# Side-chain changes in a minibinder against a polymerase beta nucleotidyltransferase domain

The binder covers a surface of helices, strands and loops on a bacterial polymerase beta nucleotidyltransferase domain-containing protein. Acidic side chains lie there alongside tyrosines and aliphatic residues. All structures and binding outcomes here come from computation, not experiment.

Target sequence: MTAISPKVCDRFGLKPHTISAIQRVFAKYPQVERAILYGSRAKGNYRPGSDIDLTLFGDNLSYADLCRIETEIDDLLLPYTLDLSLYAQIDNADLREHIQRVGLVFYPS

Starting binder, 79 residues: GEKRIKALLKDPKALVKYIANISWEEEKAVLRVAREMGFSKEELEKLLEALKEEVKKNPKNQNAQKLARLFHRKLRRLQ

Each step alters the incumbent, the best design so far, and is compared with it. Target residues are labelled as such, and all others belong to the binder.

## Step 1: K28L and L31F

K28, in helix 3, forms salt bridges with target D51, D53 and D83, while L31 grazes target D83. In silico, K28L with L31F looks like a major downgrade. No reliable pose emerges, plausibly because the aspartates lose their positive partner.

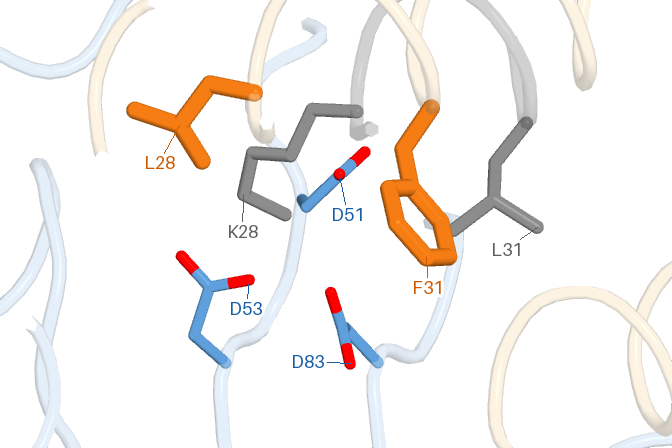
K28L and L31F by target D51, D53 and D83, with old side chains gray, new ones orange and target residues blue. Throughout, dashed lines are the polar contacts of just the one model drawn; the text follows the consensus of the predictions, so the two can differ.

## Step 2: K28L and R69P

K28L is now paired with R69P in helix 5. R69 bridges to target E70 and hydrogen-bonds to target Y63 and the target L84 backbone. Predicted affinity decreases sharply. The binder cannot be placed confidently; both positive charges are gone, and proline may also distort the helix.

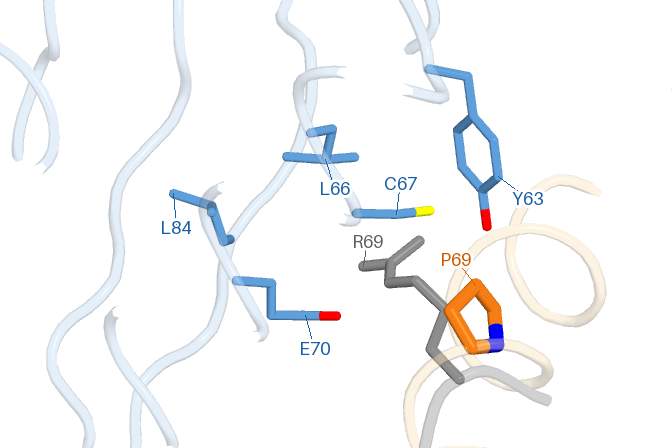
R69P, overlaid on the earlier pose, with target Y63, E70 and L84.

## Step 3: K28I and K60E

These changes replace the aspartate-facing K28 and loop residue K60, which brushes target Q89 and D91. This binder is expected to bind far less tightly. Its pose is uncertain, and removing positive charge while adding a carboxylate probably suits this acidic surface poorly.

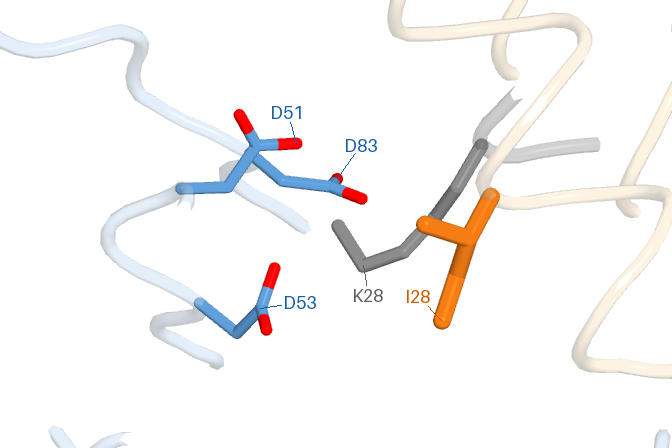
K28I with target D51, D53 and D83.

## Step 4: K60H and R73I

K60 makes only glancing contact, whereas R73, in helix 5, forms salt bridges with target E70 and D74. Modelled binding improves, and the variant becomes the incumbent. H60 packs against target Q89, and I73 against target E70 and D74. Q62 gains a hydrogen bond to target Q89, and R76 reaches target T71. Added packing may outweigh the lost bridges, though neither change is isolated.

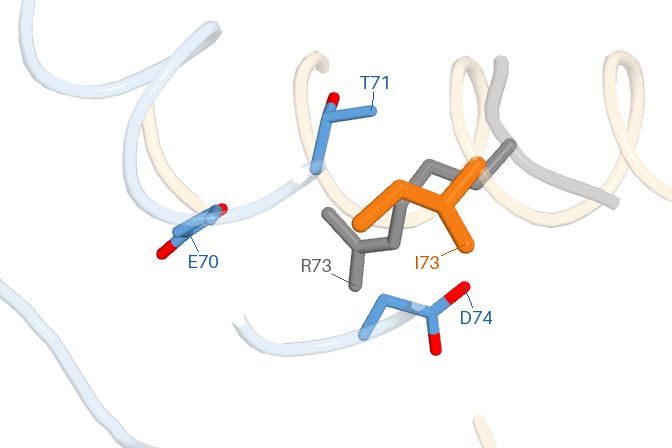
R73I with target E70, T71 and D74.

## Step 5: K28Y and Q62N

K28 pairs with the aspartates. Q62, in helix 5, hydrogen-bonds to target Q89 and the target L86 backbone and packs against target I90. In silico, affinity declines steeply. Y28 offers only a hydrogen bond to target D51, and N62 seems too short to keep the glutamine's contacts.

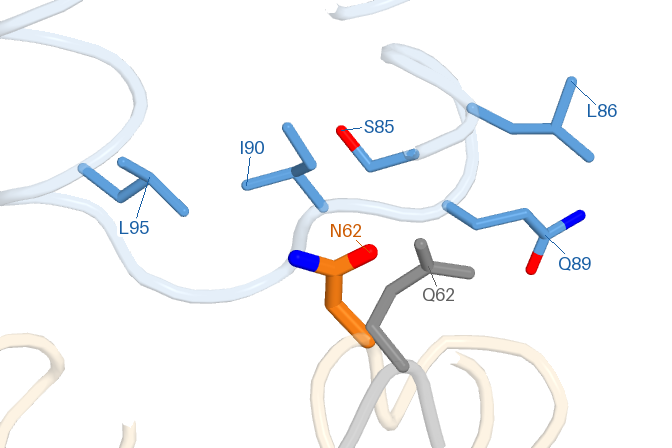
Q62N with target L86, Q89 and I90.

## Step 6: I22V and S23L

In the loop before helix 3, I22 skims target N92 and S23 has no stable contact. The model indicates that the pair likely diminishes binding greatly. Neither new residue engages the target steadily. W24 loses target H98 and R35 loses a bridge to target D51, hinting at a shifted helix, but local contacts do not explain the drop.

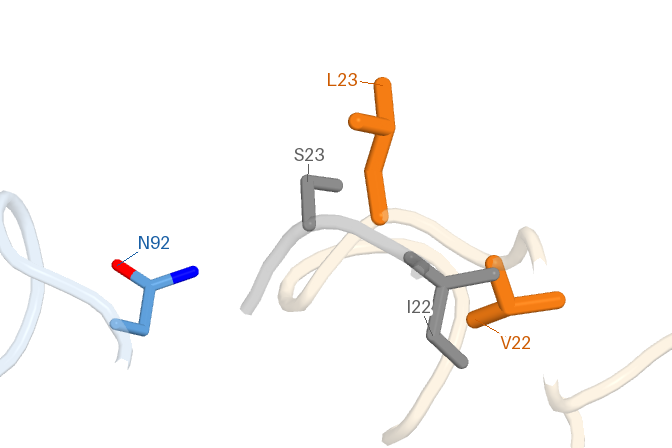
I22V and S23L with target N92.

## Step 7: K52E and H72M

K52, in helix 4, has no lasting contact, and H72, in helix 5, just reaches target T71. Computationally, the pair looks like an upgrade, and it is carried forward. M72 packs against target C67, while E52 brushes target Y63. Flexible, nonpolar methionine plausibly suits the cysteine, although either change could contribute.

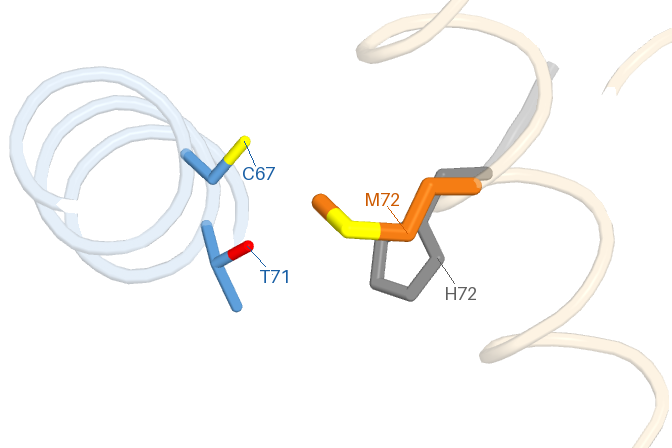
H72M with target C67 and T71.

## Step 8: K28N and R35H

K28 bridges the aspartates, and R35, further along helix 3, rests on target T81. Predicted affinity falls markedly. H35 keeps that packing and adds a hydrogen bond, but N28 scarcely reaches target D83. Polarity without charge or length appears insufficient at position 28.

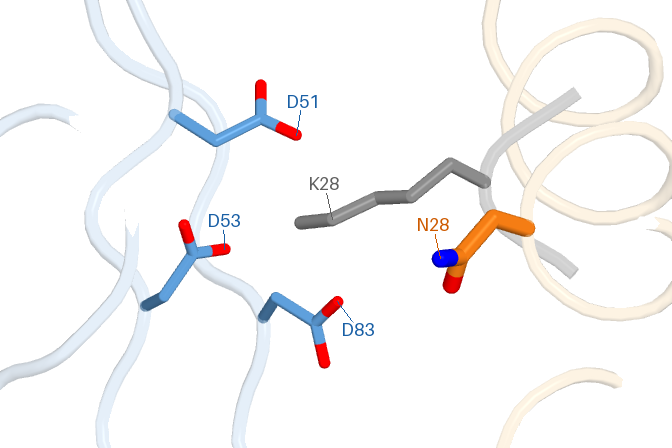
K28N with target D51, D53 and D83.

## Step 9: P59S and K66I

Loop residue P59 lightly touches target Q89. K66, in helix 5, bridges to target D83 and packs against target S85. The variant is predicted to bind much less tightly. No dependable pose results, perhaps because a salt bridge disappears or the loop loosens without proline.

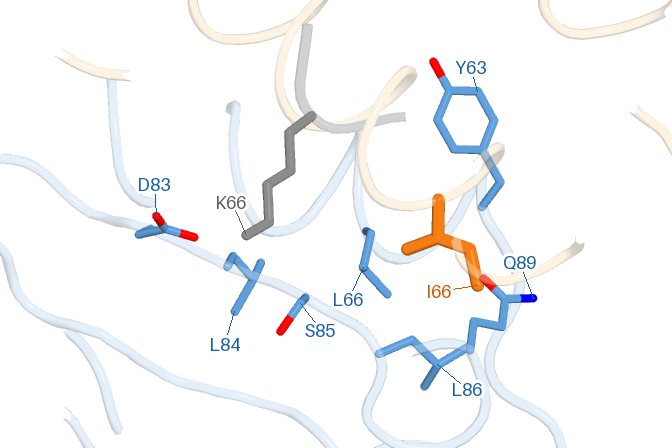
K66I, overlaid on the earlier pose, with target D83 and S85.

## Step 10: K28H and R35N

The residues replaced are again K28, at the aspartates, and R35, at target T81. Computed binding deteriorates substantially. H28 hydrogen-bonds to target D53 and D83, and N35 to target T81, while W24 loses target Y38 and M72 loses target C67. Largely neutral histidine seems a poor substitute for lysine's charge.

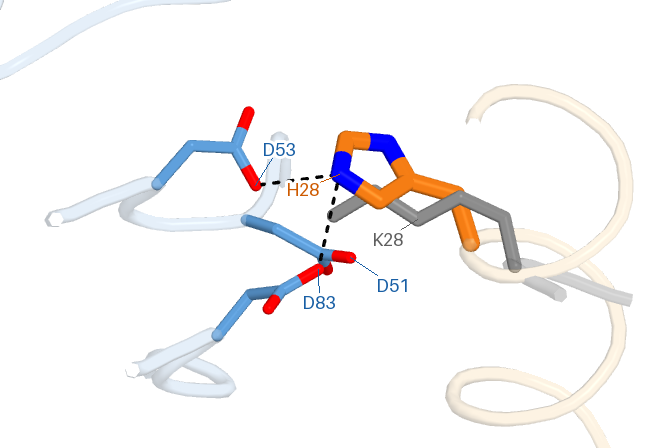
K28H with target D51, D53 and D83.

## Step 11: Q62S and I73R

Q62 holds target L86, Q89 and I90, and I73 lies against target E70 and D74. In silico, affinity drops far below the incumbent's. R73 restores its salt bridges, but S62 retains only faint contact and M72 leaves target C67. The bridges apparently cannot offset these losses.

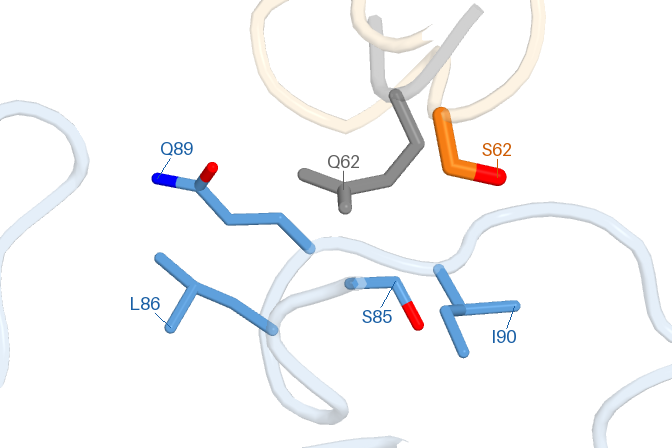
Q62S with target S85, L86, Q89 and I90.

## Step 12: Q62Y and I73K

The hydrogen-bonding Q62 and the packing I73 now become tyrosine and lysine. According to the model, this likely weakens binding severely. Y62 packs against target S85, I90 and L95 without the glutamine's hydrogen bonds. K73 bridges to target E70 and D74, but R77 loses its bridge to target D74 and M72 again leaves target C67. Bulk may be no replacement for hydrogen bonding at position 62.

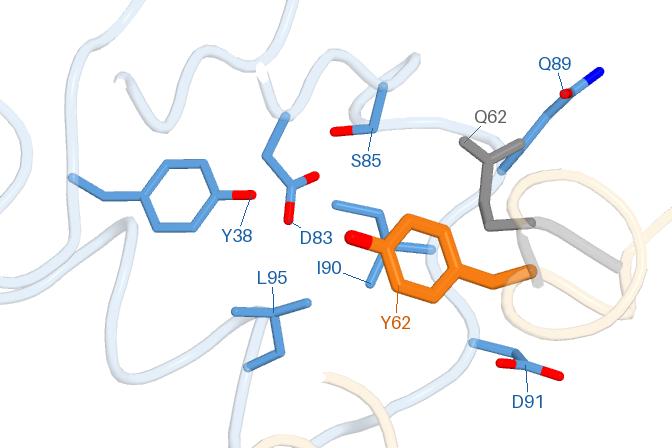
Q62Y with target S85, I90 and L95.

## Step 13: E27D and R69L

E27 sits near the like-charged target D83. R69 packs against target Y63, L66, C67 and E70, with polar links to target E70 and L84. In silico, the pair looks like a wash, so the incumbent stays. D27 withdraws from the target, and L69 keeps the packing without the polar links. Packing may be what matters most at 69, or reduced repulsion may mask a loss.

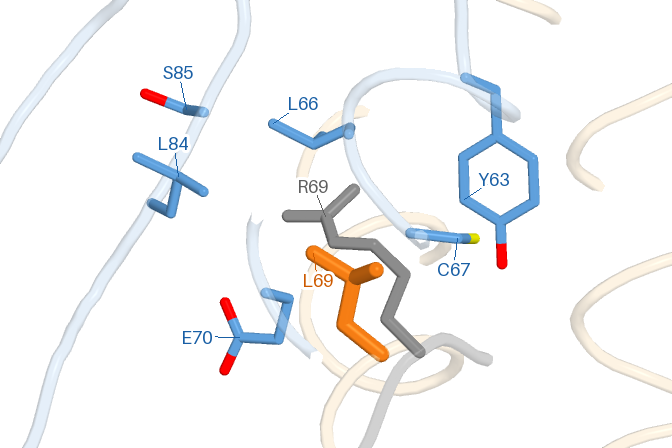
R69L with target Y63, L66, C67 and E70.

## Step 14: L48K and Q65S

L48, in helix 4, makes no persistent contact. Q65, in helix 5, touches target Y63 and hydrogen-bonds to target Q89. Predicted affinity increases, giving a new incumbent. K48 stays off the interface. S65 still touches target Y63, which now also packs against A68 and E52 and hydrogen-bonds to E52. The smaller serine may let the tyrosine settle closer, though L48K could contribute indirectly.

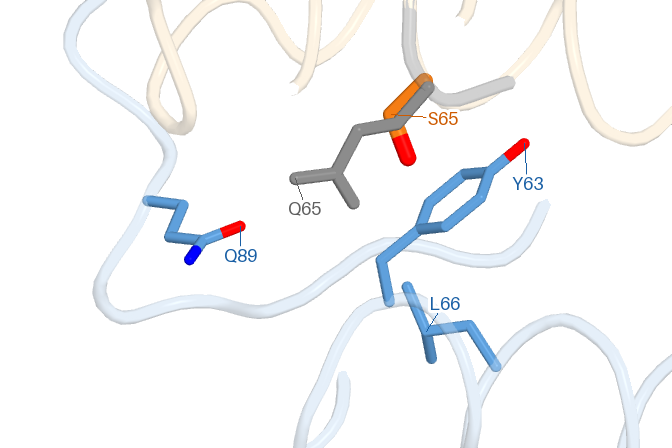
Q65S with target Y63, L66 and Q89.

## Step 15: S65Q and I73R

S65 contacts target Y63, and I73 now rests on target T71 and D74. With both reverted, the binder is expected to bind far less tightly. Q65 regains target Q89 and R73 bridges to target E70, but E52 and V55 lose target Y63. This fits the idea that glutamine crowds the tyrosine, although R73 may share responsibility.

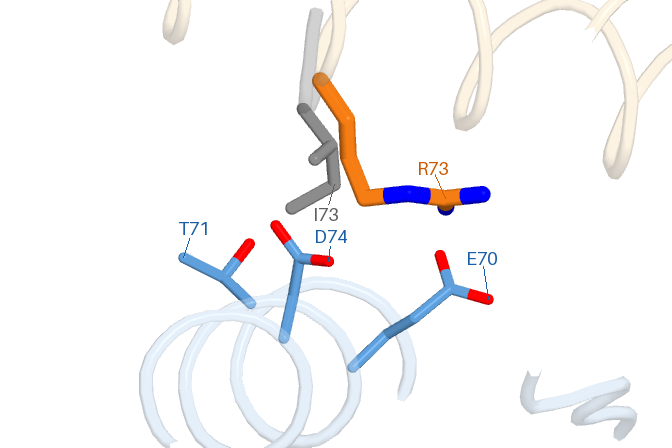
I73R with target E70, T71 and D74.

## Step 16: K66F and R69E

K66 bridges to target D83, and R69 to target E70. Modelled binding deteriorates heavily. No credible pose remains; phenylalanine cannot pair with aspartate, and E69 would probably repel target E70.

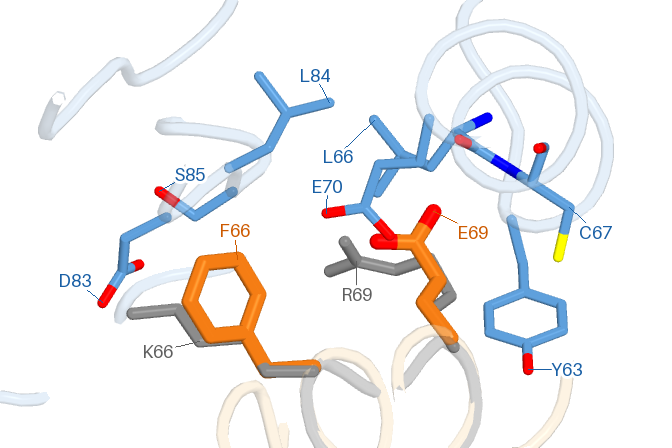
R69E and K66F, overlaid on the earlier pose, with target E70 and D83.

## Final design

The best design is that of step 14, carrying L48K, K52E, K60H, Q65S, H72M and R73I. Its interface is modelled confidently, and its predicted binding is far better than the starting binder's.

Final sequence: GEKRIKALLKDPKALVKYIANISWEEEKAVLRVAREMGFSKEELEKLKEALEEEVKKNPHNQNASKLARLFMIKLRRLQ

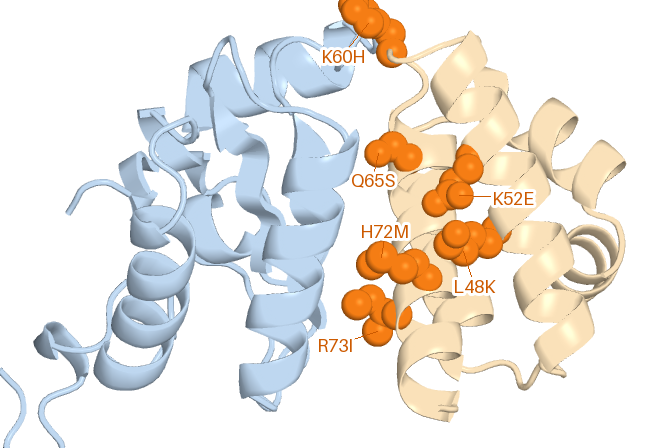
The final complex, with the target pale blue, the binder pale orange and changed side chains as orange spheres.

## What the target wants

The predictions favor lysines at 28 and 66, facing the cluster of target D51, D53 and D83, and glutamine at 62, hydrogen-bonding to target L86 and Q89. Every variant replacing one of these fares much worse, though always with a second change present. W24, never varied, packs against target Y38, L95 and H98.

Along the target helix, the predictions favor packing: a small residue at 65 with E52, V55 and A68 around target Y63, methionine at 72 on target C67, and isoleucine at 73 on target T71 and D74. Position 69 accommodates arginine or, alongside E27D, leucine. R76 and R77 pair with target D75 and D74, and H60 contacts target Q89 and D91.

The predictions argue against neutral residues at 28 or 66, shorter or aromatic ones at 62, proline or glutamate at 69, and the I22V and S23L pair. Restoring positive charge at 73 rescues none of the variants that carry it, so an available salt bridge need not beat a packing contact.